# Design review: a minibinder for a Thermofilum MoaD/ThiS family protein

The starting design is a 90-residue minibinder modelled with its first helix lying across a MoaD/ThiS family protein from Thermofilum. All structures and binding outcomes here are computed, and none has been measured.

Target sequence: MRLLEVTVKYISLFRDITARREEVVELPEGARLQDLVNLLSERYSGLKEYLERGDFVALVNGKVAELEEELLGNSEVVLMPPISGG

Starting binder: NFPNYENFKSDDQFTDVASIARAEALLAFKRKEKSLSEEKKKKFEEMLEKLRELFLPFMDDPGKYASGEDKEKVREFFELYEKFMKLINQ

Backbone model:
């Protein structure tokens, strides 16, 4: 099984919950954003309710991403709490 | 509503607010791009690229904001963000 690495950056509340600004996460080749989200939900119980409800925004390499998006090695994933509407 | 960017107490506060602002602009563009003319689409894309350019140095070096040396670029970022949001939501 081949692995890929992505860098995850946590913004605002998610940085407080994880106690880190960023980390490198290993995923199987072919992994999608949903797979990363599932992994982080298991790793950080404080994130679980947010991620399971879809209460977050993800940027993959600077673009808004959907859960079905395939992740490539050395991708940057920025996770943040949902954006308040005005 | 974003806090007054002149009152940020830490570089994490600025990068948090700026990251959320940029995500909001990107989401607004994504929602509207199918209905935009190619001329307007290109114009908004140029504004998004400038937002990215103003933002990235602070994501890579958050202490830049805390030192206050680049407050003009911070102001430019939020002024451009506000202009973008007004135009895209017309």
């Amino acid at each position: 099984m081949r692995l890929l690495e992505v860098t995850v950056k946590y913004i605002s509340l998610f940085r407080d919950i994880t106690a880190r600004r960023e980390e490198v996460v290993e995923l199987p080749e072919g992994a999608r954003l949903q797979d990363l989200v599932n992994l982080l939900s298991e790793r950080y119980s404080g994130l679980k309710e947010y991620l399971e409800r879809g209460d977050f925004v993800a940027l993959v390499n600077g673009k808004v991403a959907e859960l079905e998006e395939e992740l490539l090695g050395n991708s940057e994933v920025v996770l943040m709490p949902p954006i308040s509407g005005g | 509503n974003f806090p007054n960017y002149e009152n940020f107490k830490s570089d994490d506060q600025f990068t948090d607010v700026a990251s959320i602002a940029r995500a909001e602009a990107l989401l607004a563009f994504k929602r509207k791009e199918k209905s935009l003319s190619e001329e307007k689409k290109k114009k908004f894309e140029e504004m998004l690229e400038k937002l990215r350019e103003l933002f990235l140095p602070f994501m890579d070096d958050p202490g830049k904001y805390a030192s206050g040396e680049d407050k003009e670029k911070v102001r430019e970022f939020f002024e451009l963000y506000e202009k973008f949001m007004k135009l895209i939501n017309q």

At one end of that helix, binder D12 and D16 form salt bridges with target R15, and D12 also pairs with target R21. In the middle, binder S19, I20, A23, E24, L26 and L27 meet a nonpolar surface made of target I11, V57, L59, V64, M80 and I83. At the far end, binder K30 pairs with target E66.

Each mutant is made from, and compared with, the best design so far, called the incumbent.

## 1. L27A

Incorporating L27A is predicted to reduce affinity. Binder L27, on helix 1, rests against target V57 and V64, and with alanine there the binder has no reliable pose. A methyl group is probably too short to reach these valines.

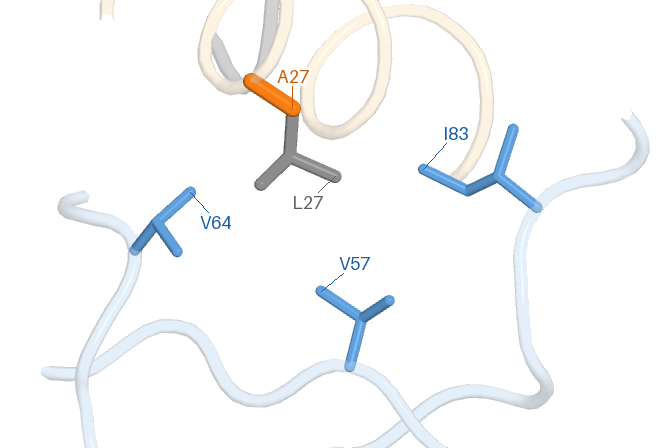
L27A overlaid on the earlier design's pose near target V57, V64 and I83, with the old side chain gray, the new one orange and target residues blue. These views use one predicted model apiece and draw its polar contacts as dashes; a bond that most other predictions lack is treated as absent in the text.

## 2. L27K

The L27K mutant is expected to bind less strongly than the incumbent. Again the modelled placement is uncertain. Lysine has the length to reach target V57 and V64, but it likely brings a charge into a nonpolar site with nothing to compensate it.

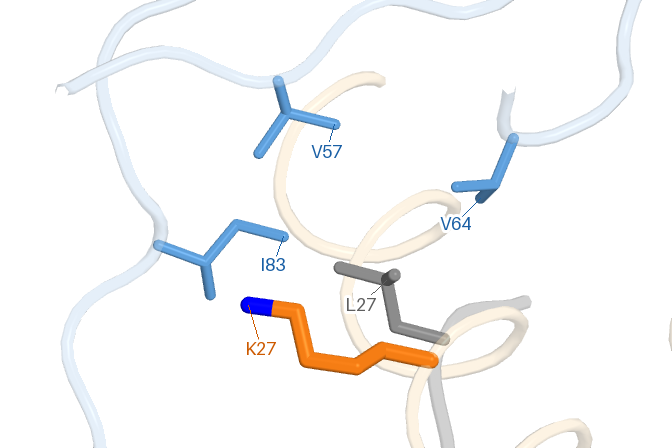
L27K overlaid on the earlier design's pose, with target V57, V64 and I83.

## 3. L26N

With L26N in place, the binder outperforms the incumbent in prediction. On helix 1, the leucine lies against target L59, whereas the asparagine sits against target V64. Binder A23 also gains contact with target I83. A smaller, polar residue may suit the edge of the target loop and let the helix settle differently. L26N is carried forward.

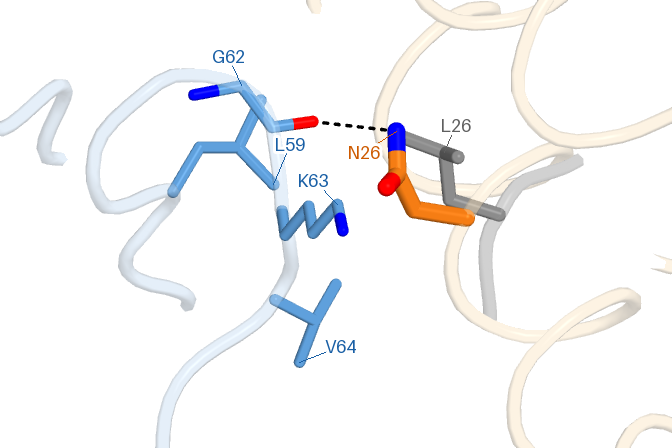
L26N beside target L59, G62, K63 and V64.

## 4. R52K

Applied to the incumbent, R52K is predicted to disfavor binding strongly. Binder R52, on helix 2, lies over target N61 and G62 and forms a salt bridge with target E76. The mutant cannot be placed with confidence. Lysine keeps the charge, so this incumbent may depend on arginine's longer reach or its broad guanidinium group.

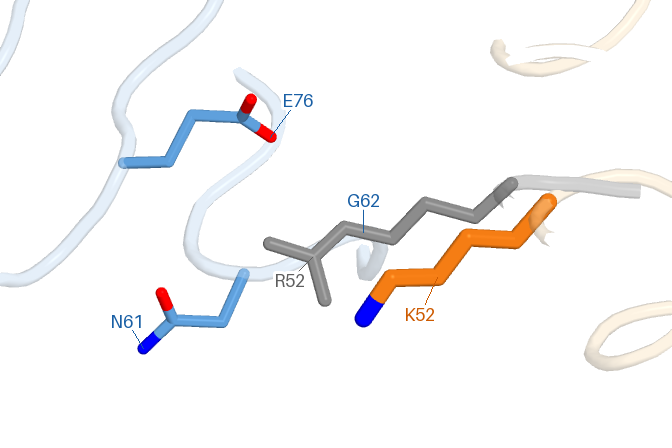
R52K with target N61, G62 and E76.

## 5. E53V

E53V makes the modelled binder bind the target worse. Neither residue at this helix 2 position holds a lasting contact with the target, so the interface does not explain the result. Valine's low helix propensity is one possible cause.

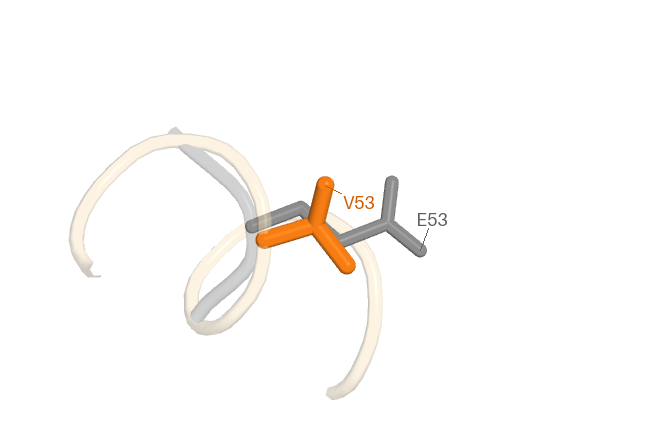
E53V, with no target residue close enough to be drawn.

## 6. E24R

Incorporating E24R is expected to reduce affinity sharply. Binder E24, on helix 1, leans against target I83, and the arginine mutant yields no dependable pose. The glutamate has no salt bridge to the target to lose, so the cause is unclear, though added bulk or reversed charge could be responsible.

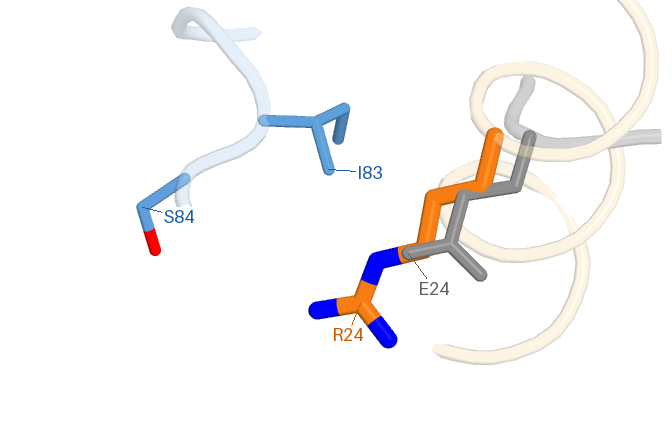
E24R next to target I83 and S84.

## 7. R22Q

The R22Q mutant is predicted to bind far more strongly than the incumbent. On helix 1, the arginine only grazes target L59 and G62, while the glutamine settles against L59 and hydrogen-bonds to the G62 backbone.

Binder N26 and R52 also gain hydrogen bonds, to the backbones of target V64 and N61 respectively, and binder F55 gains contact with target L59. The shorter, neutral amide seems to let both helices seat against this loop. R22Q joins L26N in the incumbent.

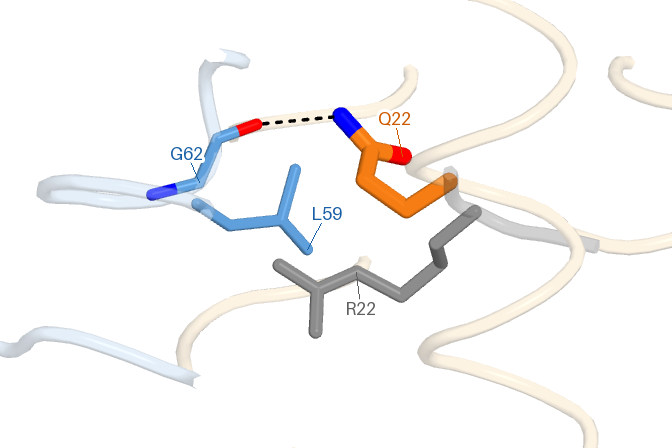
R22Q with target L59 and G62.

## 8. D16P

With D16P in place, the binder is computed to underperform the incumbent by a wide margin. Binder D16 touches target I11 and S12, hydrogen-bonds to the S12 backbone and pairs with target R15. Proline merely brushes I11 and R15.

Binder D12, S19 and R52 also lose packing against target R15, I11 and N61, respectively. Proline removes the carboxylate and may distort helix 1, and this mutant cannot separate those effects.

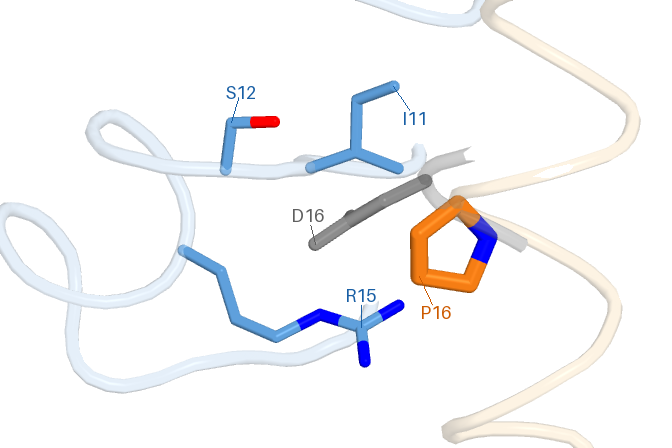
D16P near target I11, S12 and R15.

## 9. R52K

Applied to the incumbent that now carries R22Q, R52K is roughly binding-neutral in prediction. The arginine lies on target N61 and G62 and hydrogen-bonds to the N61 backbone. Lysine loses that bond and shifts to target G62 and K63, while binder M59 loses contact with target V78.

The same mutation is costly in mutant 4, but here the arginine has no salt bridge with target E76, and the contacts that come with Q22 may make it less essential. The incumbent keeps R52.

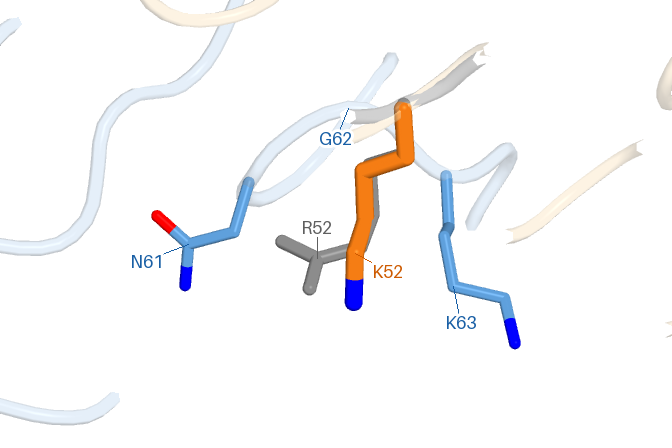
R52K with target N61, G62 and K63.

## 10. M59R

M59R is predicted to make the binder bind much worse. Binder M59, on helix 2, sits against target K9 and V78, and its backbone hydrogen-bonds to K9. Arginine keeps that bond but trades the packing for a salt bridge with target E76.

Meanwhile, binder N26 loses its hydrogen bond to target V64, and binder R52 comes away from target N61. The new ion pair apparently fails to make up for a poorer fit along the loop.

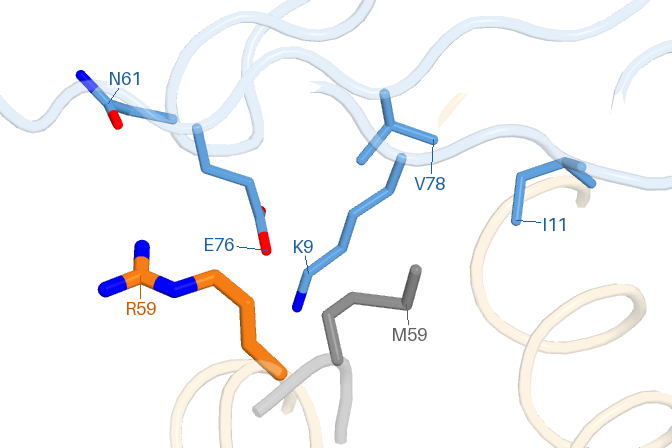
M59R among target K9, I11, N61, E76 and V78.

## 11. F55W

Incorporating F55W leaves predicted affinity about unchanged. On helix 2, both rings cover target L59 and G62, and tryptophan also reaches target V78 as binder M59 loses it. Binder A23 picks up target L59, and binder R52 picks up target K63. The larger ring seems to redistribute packing without net benefit, and F55 stays.

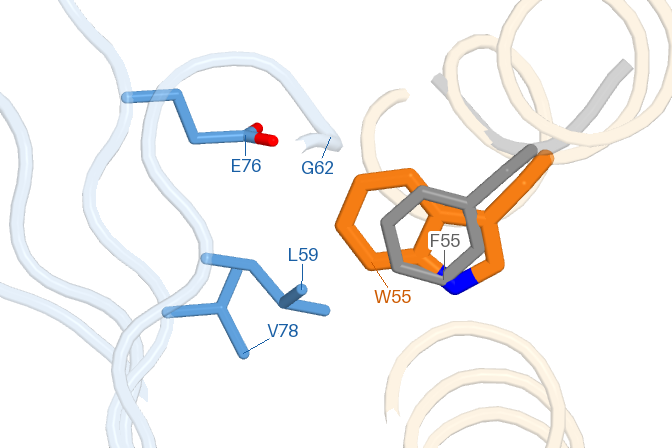
F55W with target L59, G62, E76 and V78.

## 12. I20V

The I20V mutant is expected to bind about as strongly as the incumbent. Binder I20, on helix 1, now makes only glancing contact with target M80 and I83, and valine rests against I83. Both are branched and nonpolar, and the missing carbon appears to matter little. I20 is retained.

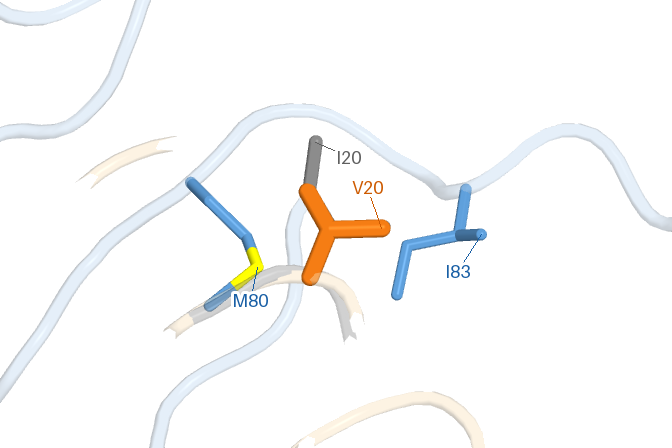
I20V beside target M80 and I83.

## 13. L27M

With L27M in place, the modelled binder roughly matches the incumbent. Methionine meets target V57 and V64 just as leucine does. Unlike alanine or lysine, it offers both reach and nonpolar character, which probably explains the tolerance. The mutation is not adopted.

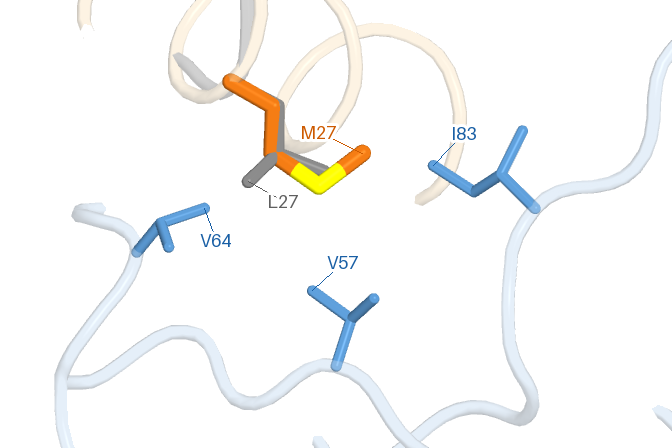
L27M with target V57, V64 and I83.

## 14. K30I

Applied to the incumbent, K30I heavily disfavors predicted binding. Isoleucine cannot replace the salt bridge from binder K30 to target E66, and the mutant has no trustworthy pose. That charge pair plausibly anchors this end of helix 1.

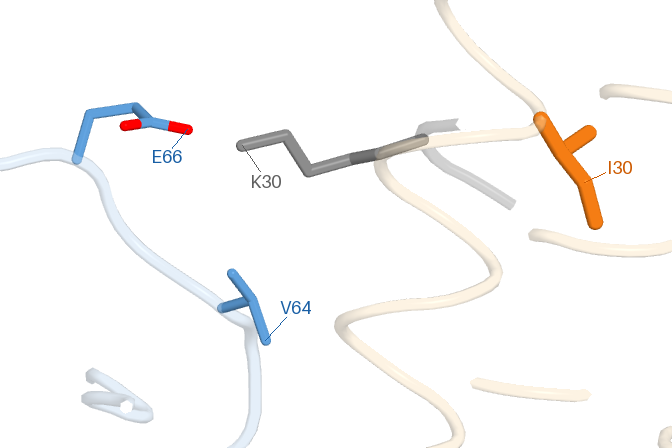
K30I overlaid on the earlier design's pose, with target V64 and E66.

## 15. A23W

A23W is computed to make the binder bind worse. Binder A23, in the middle of helix 1, touches target M80. Tryptophan extends to target V57 and I83 as well, and binder R52 gains target K63.

However, binder N26 loses its hydrogen bond to target V64, binder L27 loses the same valine, and binder M59 leaves target V78. The bulky ring probably props the helix away from the loop.

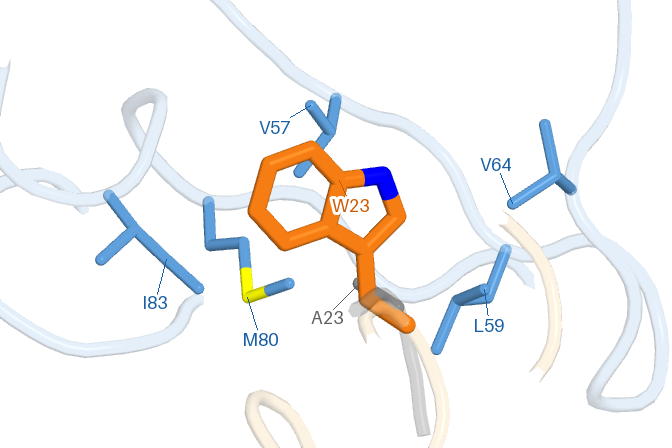
A23W among target V57, L59, V64, M80 and I83.

## 16. L27I

Incorporating L27I is not expected to alter affinity appreciably. Isoleucine keeps target V57 but loses target V64, which binder K30 now touches. Binder M59 again loses target V78. A nonpolar side chain of leucine's size seems sufficient despite the different branching. The incumbent keeps L27.

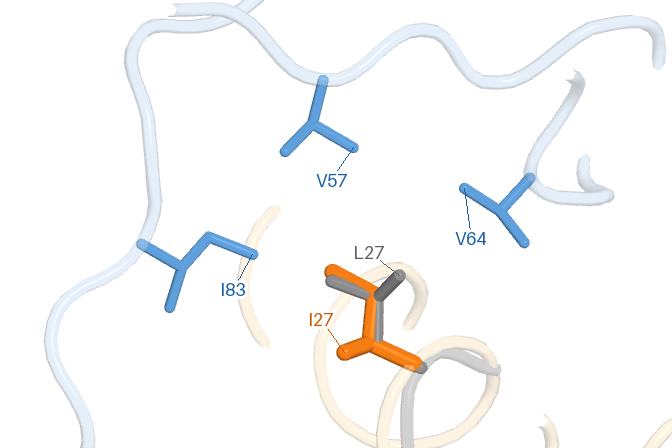
L27I with target V57, V64 and I83.

## The best design

The best design overall is R22Q+L26N. It has a confidently modelled interface and is predicted to bind far better than the starting design.

Final binder: NFPNYENFKSDDQFTDVASIAQAEANLAFKRKEKSLSEEKKKKFEEMLEKLRELFLPFMDDPGKYASGEDKEKVREFFELYEKFMKLINQ

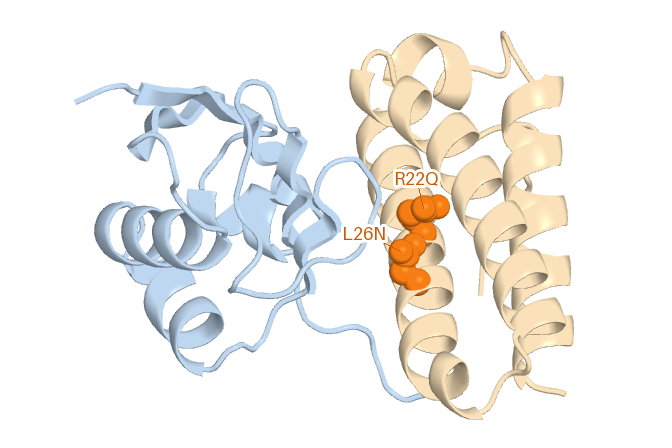
The whole final complex, with the target pale blue, the binder pale orange and the side chains that differ from the start as orange spheres.

## What this target wants

The predictions favor a helix with a nonpolar middle and complementary charges at each end. Binder D12 and D16 face the target's R15 and R21 region, and binder K30 pairs with target E66. Between them, position 27 needs a sizeable nonpolar residue such as leucine, methionine or isoleucine. Position 23 does better with alanine than tryptophan, and position 20 accepts isoleucine or valine.

The predicted gains come from neutral amides at binder positions 22 and 26, which in the final model hydrogen-bond to the backbones of target G62 and V64. On helix 2, the models support phenylalanine or tryptophan at 55 over target L59, and methionine at 59 beside target K9. Arginine is the safer choice at 52, since lysine is tolerated only with Q22 present.

The predictions argue against proline at binder position 16, arginine at 22, 24 or 59, alanine or lysine at 27, isoleucine at 30 and valine at 53. An added contact does not appear to pay when it comes at the expense of the fit along the target loop from N61 to V64.